Side-chain choices in a minibinder against an Austropuccinia psidii gag domain protein

A serine on a target helix stands out at this site, because four side chains of the starting binder converge on that one small residue. The target is a retrotransposon gag domain-containing protein from Austropuccinia psidii MF-1, and the binder is an 89-residue minibinder.

Target sequence: MKAPECFDGTQTFKVRSFIQSCQLIFHNKLANFSQDRKKVLYATSFLIGRAAKWIEPYLSNLNNQDSSYLFNSWPLFESQLFTLFGNPNEVRKAEAELDGFRMKEGGNVALYIADFRSLGSRIGYWGERALIHNFRKGLASRILDQFAFHPSNIDSLQDLMDISLEIDTRYNERQKEKKPEASKSNYSHH

Starting binder sequence: SPDEESQAAVQELIESGGPDNNADFAEEFVEKATFLPEAVRDLFRDTAQEIREGDIEDAKHYLRFVFRMLKQFHPLARRFSRVLLRRLQ

Folding the sequences together gives this model.
Amino acid sequence: MKAPECFDGTQTFKVRSFIQSCQLIFHNKLANFSQDRKKVLYATSFLIGRAAKWIEPYLSNLNNQDSSYLFNSWPLFESQLFTLFGNPNEVRKAEAELDGFRMKEGGNVALYIADFRSLGSRIGYWGERALIHNFRKGLASRILDQFAFHPSNIDSLQDLMDISLEIDTRYNERQKEKKPEASKSNYSHH
Amino acid sequence: SPDEESQAAVQELIESGGPDNNADFAEEFVEKATFLPEAVRDLFRDTAQEIREGDIEDAKHYLRFVFRMLKQFHPLARRFSRVLLRRLQ
Repeated sequence: MKAPECFDGTQTFKVRSFIQSCQLIFHNKLANFSQDRKKVLYATSFLIGRAAKWIEPYLSNLNNQDSSYLFNSWPLFESQLFTLFGNPNEVRKAEAELDGFRMKEGGNVALYIADFRSLGSRIGYWGERALIHNFRKGLASRILDQFAFHPSNIDSLQDLMDISLEIDTRYNERQKEKKPEASKSNYSHH
Repeated sequence: SPDEESQAAVQELIESGGPDNNADFAEEFVEKATFLPEAVRDLFRDTAQEIREGDIEDAKHYLRFVFRMLKQFHPLARRFSRVLLRRLQ
């Protein structure tokens, strides 16, 4: 199993991949990493350069209250890496990368869902809210217009996708009643 | 004092060479090194476990980390790490 690359804190896009590499190790050796103190010290052993300089005062006085909090909490350590070395605008960057990825107005929602999931998995660092935002932005107007008639308490991407698929199914049924041959268009993501 | 007794026990362990088994050597260091912060003791526990599992390069990585952070680790922890690294070569 591959150890994490050393992390020097100079490339904001590497914060998530560093954390994910550590978490893979923790899951593979779960008995060794039952305590957050062990997790934090493991990850600290891969810090170099600017990131090492950040952690040095904490290592020098492990009995200090701030050091004790940091070295006994993986969530706090993780949050500090994102705060100090991450880019808080990664949601905005991910949205820009999806710019131009849109469902055609007569397109198929099921195909749009599949393509969106494929794109999102290749980016890898989005939070749920960013995914919801981008998925909604790329929906055809006919789907968006129908959200006003659904409960609006959408707290997950899957809820949004399920509702969109339900709306598309109902829309296609109505179009067959009005214009049975009207639904020939295919969505294209290229 | 308890810390002085603990440090003396660690110094004696290092000077005597301790057990021939490298994982046992590291575990005995941890047992005796009660003056060290728990996070540092956990580092050496994990080093011993890596040795028992045959993951010698992972164990060496931890020991080299101690050397890279010279100012941040107790001199006896650094001295032990040097001795154990030499035994793992």

All structures and outcomes here are computed predictions, plausible but untested by experiment.

The serine is target Ser45, met by His61, Tyr62, Phe65 and Arg68 of binder helix 4. The loop after that helix lies against target Ala52, Glu56, Leu59 and Ser60, while binder helix 3 offers acidic side chains to target Lys29, Arg37 and Lys38. Each variant makes one swap in the incumbent, the best design so far, and is compared with it.

1. If Q72A is introduced into the binder, binding is predicted to improve. Binder Gln72, in the loop after helix 4, rests against target Glu56, Leu59 and Ser60. Alanine keeps the last two contacts, while binder Lys71 now reaches Glu56 and binder Phe73 reaches Leu59. A smaller side chain may let the neighbouring residues settle closer. This variant becomes the incumbent.

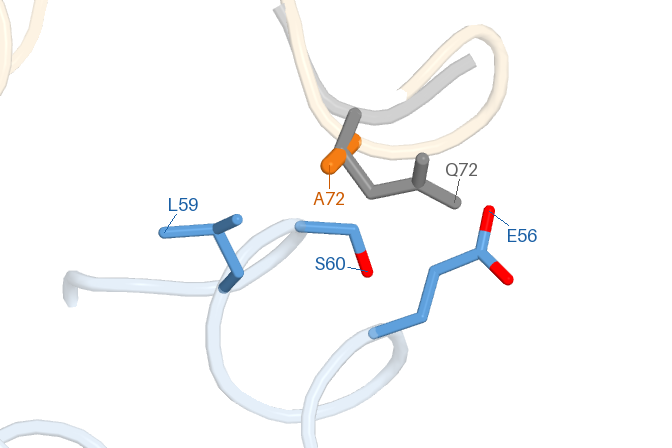
Q72A beside target Glu56, Leu59 and Ser60, with the old side chain gray, the new one orange and target residues blue. Each close-up shows one of several predicted models, with close polar atoms joined by dashes; the text goes by what most predictions agree on, which may be fewer bonds.

2. The swap under evaluation is D58M, and the result is a tighter predicted binder than the incumbent. Binder Asp58, on helix 4, forms a salt bridge with target Lys29. Methionine instead lies against target Tyr42 and Phe46. Elsewhere, binder Arg68 gains contact with target Ile48, and binder Lys71 leaves target Glu56. Covering aromatic rings with a flexible, nonpolar chain probably repays the lost charge pair. Met58 is carried forward.

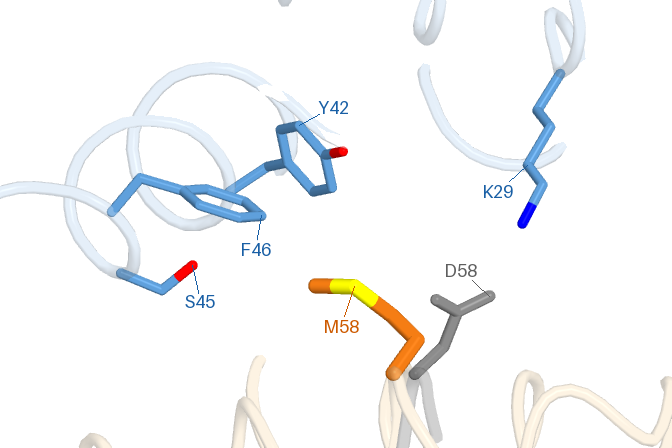
D58M with target Lys29, Tyr42, Ser45 and Phe46.

3. Carrying F65L, the binder is severely impaired in predicted binding. Binder Phe65, on helix 4, sits against target Thr44, Ser45 and Leu59. The leucine variant cannot be placed reliably on the target, so its contacts cannot be interpreted. Leucine is also hydrophobic, which suggests that the size and flat shape of the ring matter. Phe65 stays.

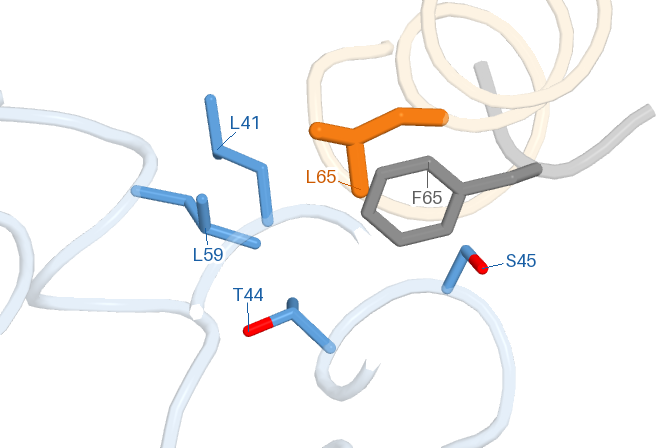
F65L with target Leu41, Thr44, Ser45 and Leu59.

4. The expected effect of F65K on affinity is strongly detrimental. Of the ring's target partners, lysine keeps only Ser45. The losses spread: binder Asp46 loses its salt bridge to target Lys38, binder Met58 leaves target Phe46, and binder Arg68 loses its hydrogen bond to the Ser45 backbone. Taken with the leucine result, this suggests that the ring seats the wider interface. The incumbent stands.

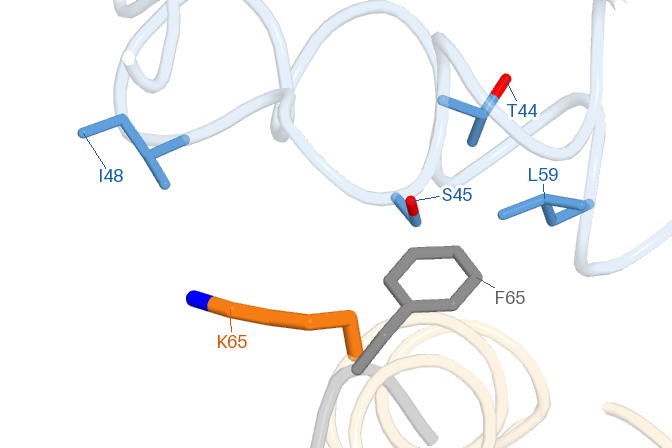
F65K with target Thr44, Ser45, Ile48 and Leu59.

5. If E53Q is introduced, binding is expected to stay about the same. Binder Glu53, on helix 3, only grazes target Lys29 and Asn32. Glutamine stays marginally in touch with Asn32, which gains a hydrogen bond from binder Gln49. A charge so loosely engaged apparently costs little to remove. The swap is not kept.

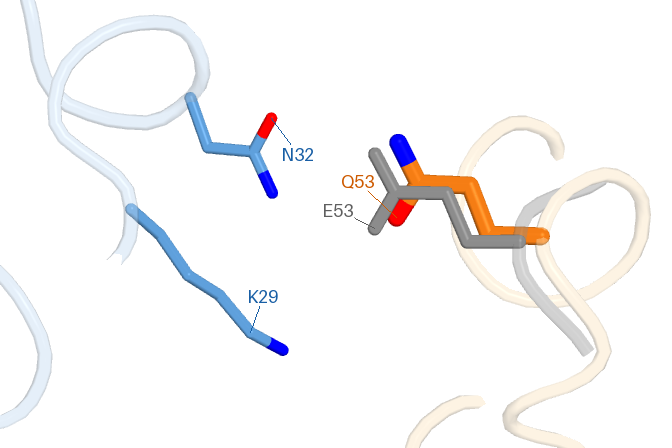
E53Q with target Lys29 and Asn32.

6. Next comes Q49I, which is modelled to bind about as tightly as the incumbent. Binder Gln49, on helix 3, brushes target Asn32, and isoleucine makes similarly faint contact with target Asn32 and Lys38. A hydrophobic side chain generally helps by burying surface, and this one seems to bury little. Gln49 remains.

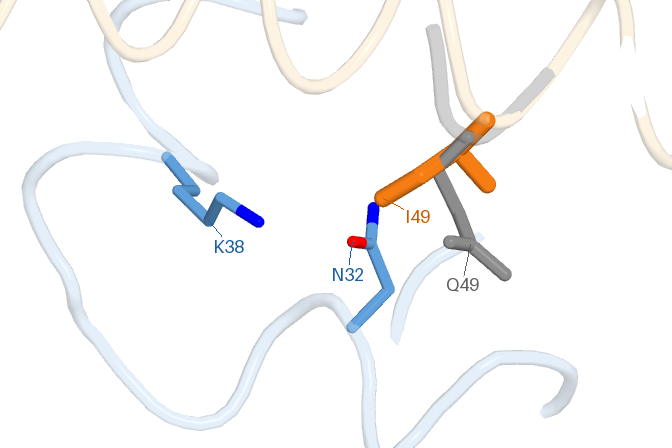
Q49I with target Asn32 and Lys38.

7. Carrying V40I, the binder is essentially unchanged in predicted binding. Binder Val40, on helix 3, hardly reaches target Leu62. Isoleucine, one carbon larger, closes the gap, but binder Arg68 loses contact with target Ile48. These changes may cancel, or both may be minor. Val40 is retained.

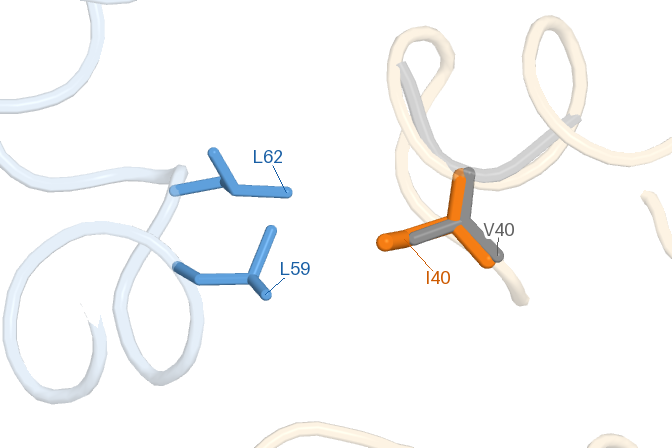
V40I with target Leu59 and Leu62.

8. The predicted effect of D46M on affinity is beneficial. Binder Asp46, on helix 3, lies against target Lys38 and forms a salt bridge with it. Methionine gives up the bridge, keeps the packing and extends to target Leu41 and Tyr42. Binder Glu53 also gains a salt bridge to target Lys29 and a hydrogen bond to target Asn32. As at binder position 58, covering nonpolar surface around Tyr42 seems worth more than a charge pair. This is the new incumbent.

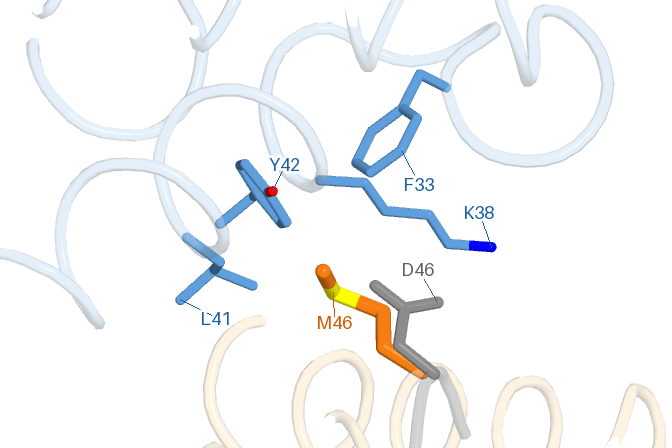
D46M with target Phe33, Lys38, Leu41 and Tyr42.

9. If Y62L is introduced, predicted binding holds roughly level. Binder Tyr62, on helix 4, leans on target Tyr42 and Ser45, whereas leucine only skims Ser45. The lost packing has no evident cost, which the contacts alone do not explain. Compare binder position 65, where exchanging a ring for leucine is very damaging. The incumbent keeps Tyr62.

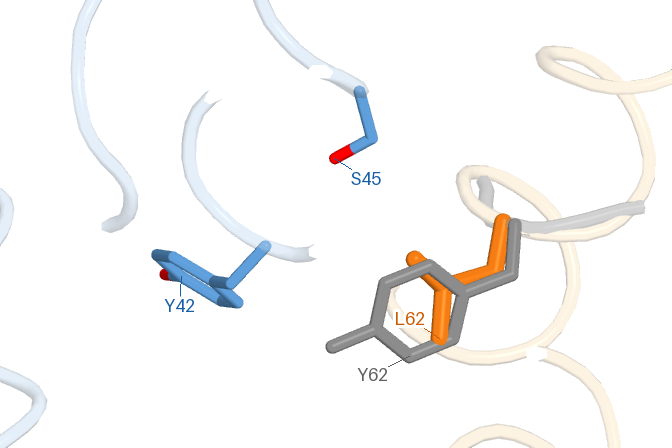
Y62L with target Tyr42 and Ser45.

10. With E50N under evaluation, the computed affinity is close to the incumbent's. Binder Glu50, on helix 3, forms a salt bridge with target Lys29. Neutral asparagine scarcely meets that lysine, and the bridge from binder Glu53 disappears too. Surface salt bridges compete with water, which may be why losing these matters so little. The swap is set aside.

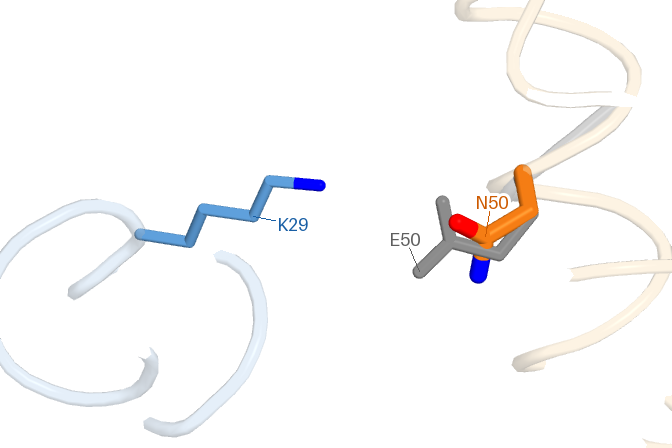
E50N with target Lys29.

11. Carrying L43I, the binder shows no real change in modelled binding. Binder Leu43, on helix 3, makes glancing contact with target Leu41. Its isomer isoleucine, branched nearer the backbone, makes fuller contact, but the added packing is apparently too modest to matter. Leu43 stays.

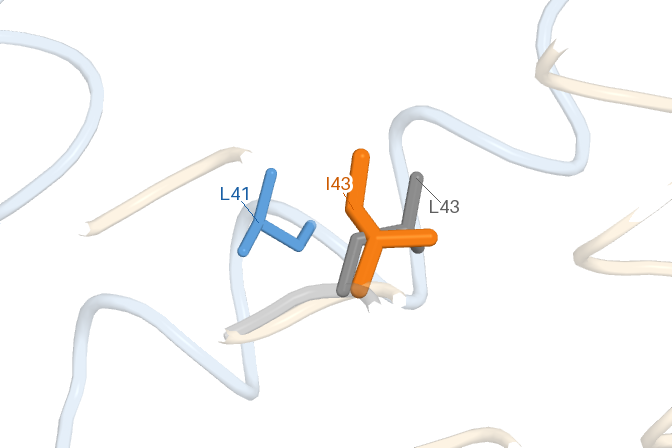
L43I with target Leu41.

12. No effect on affinity is expected from A72V. In the binder loop, Ala72 touches target Leu59 and Ser60. Valine keeps only Leu59, and binder Phe73 loses its own contact with that leucine. The position seems to tolerate a small branched side chain, and the Phe73 contact is unlikely to be the whole reason for the gain from Q72A. Ala72 is retained.

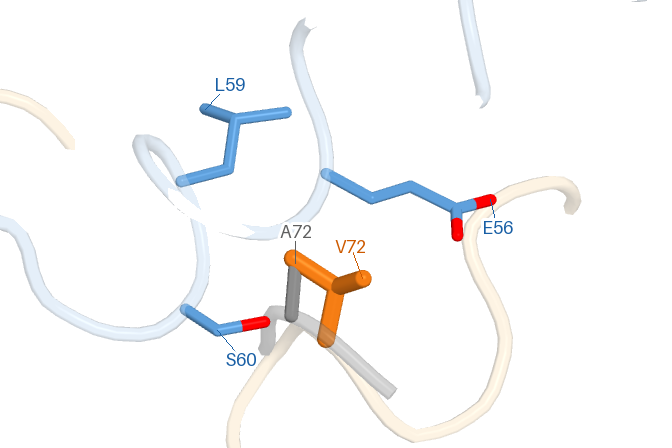
A72V with target Glu56, Leu59 and Ser60.

13. If K71Y is introduced, binding is predicted to remain much as it is. In the current incumbent, binder loop residue Lys71 again rests on target Glu56. Tyrosine gives this up and only brushes target Ser60. The lysine contact appears dispensable, and the ring finds little to cover. The swap is not carried forward.

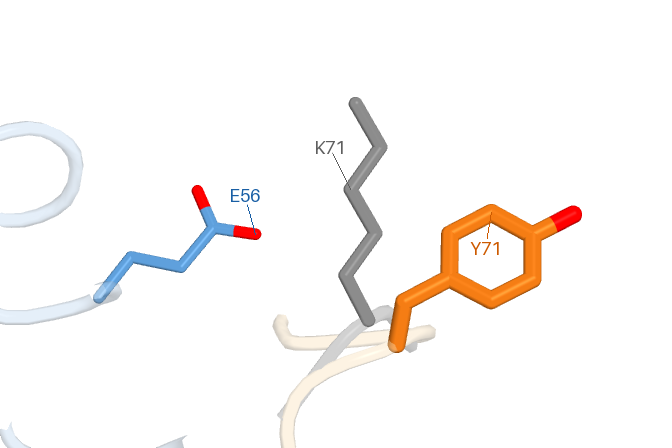
K71Y with target Glu56.

14. The swap considered here is E50D, and the variant is predicted to bind about as tightly as the incumbent. Aspartate keeps the charge of binder Glu50 but is one methylene shorter, and the salt bridge gives way to faint contact with target Lys29 and Asn32. As with E50N, the bridge seems to contribute little. Glu50 remains.

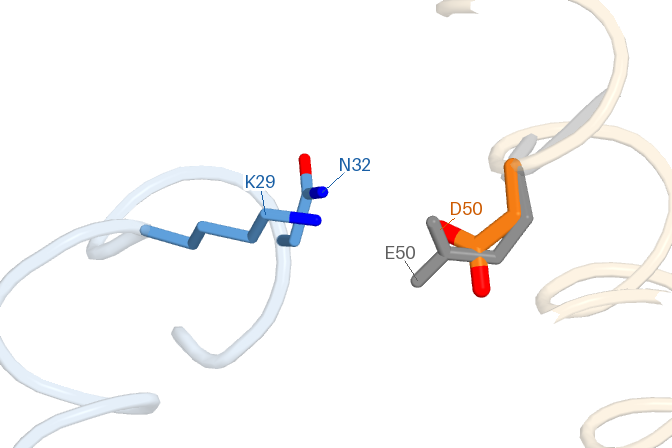
E50D with target Lys29 and Asn32.

15. Carrying Q49L, the binder is level with the incumbent in computed binding. Leucine settles against target Asn32, which binder Gln49 only grazes, while binder Glu53 loses its bridge to target Lys29. A polar asparagine probably offers little reward for hydrophobic packing, consistent with Q49I. Gln49 is kept.

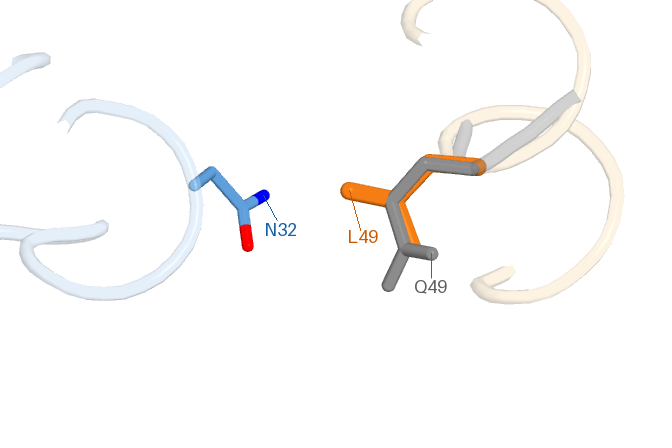
Q49L with target Asn32.

16. The expected effect of E53F on affinity is negligible. Binder Glu53 has a salt bridge to target Lys29 and a hydrogen bond to target Asn32. Phenylalanine finds no stable partner, although binder Gln49 takes up a hydrogen bond to Asn32. This suggests that the gain from D46M owes more to methionine packing than to the accompanying Glu53 contacts. The incumbent stands.

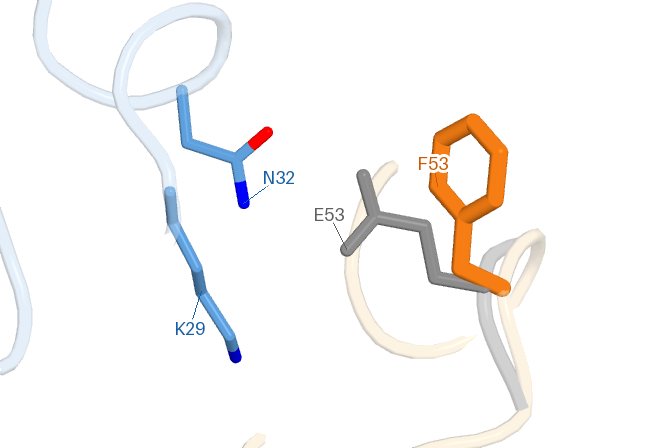
E53F with target Lys29 and Asn32.

The best design overall is variant 8, Q72A+D58M+D46M. It is predicted to bind far better than the start, and its interface is modelled with confidence.

Final binder sequence: SPDEESQAAVQELIESGGPDNNADFAEEFVEKATFLPEAVRDLFRMTAQEIREGDIEMAKHYLRFVFRMLKAFHPLARRFSRVLLRRLQ

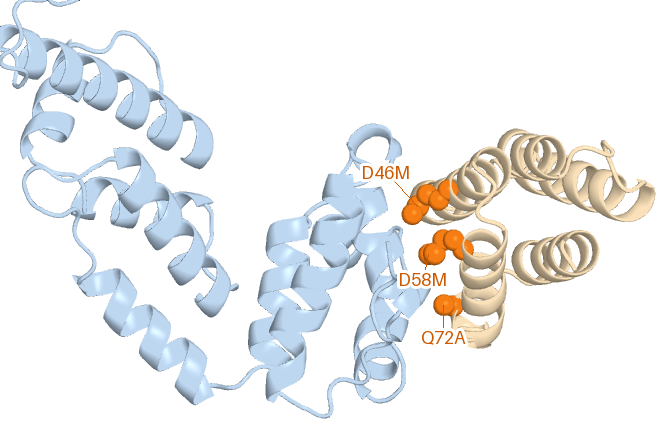
The whole final complex, with the target pale blue, the binder pale orange and the side chains changed by Q72A+D58M+D46M as orange spheres.

What does this target want from a binder? Above all, the predictions favor phenylalanine at binder position 65, against target Thr44, Ser45 and Leu59. They favor a long, nonpolar side chain, here methionine, at binder positions 46 and 58, together covering target Leu41, Tyr42 and Phe46. At binder position 72 they favor something small, alanine or valine, beside target Leu59.

Polar contacts accompany this packing. Binder His61 hydrogen-bonds to target Ser45, binder Arg68 to the backbone of target Ser45 and Leu47, and binder Asp42 pairs with target Arg37. No variant replaces these residues, so keeping them is prudent, though their contribution is untested.

The predictions argue against leucine or lysine at binder position 65, aspartate at 46 or 58, and glutamine at 72. Binder positions 40, 43, 49, 50, 53, 62 and 71 tolerate the swaps tried without benefiting. On balance, the predictions favor covering the target's nonpolar surface around Ser45 over maintaining salt bridges to its Lys29.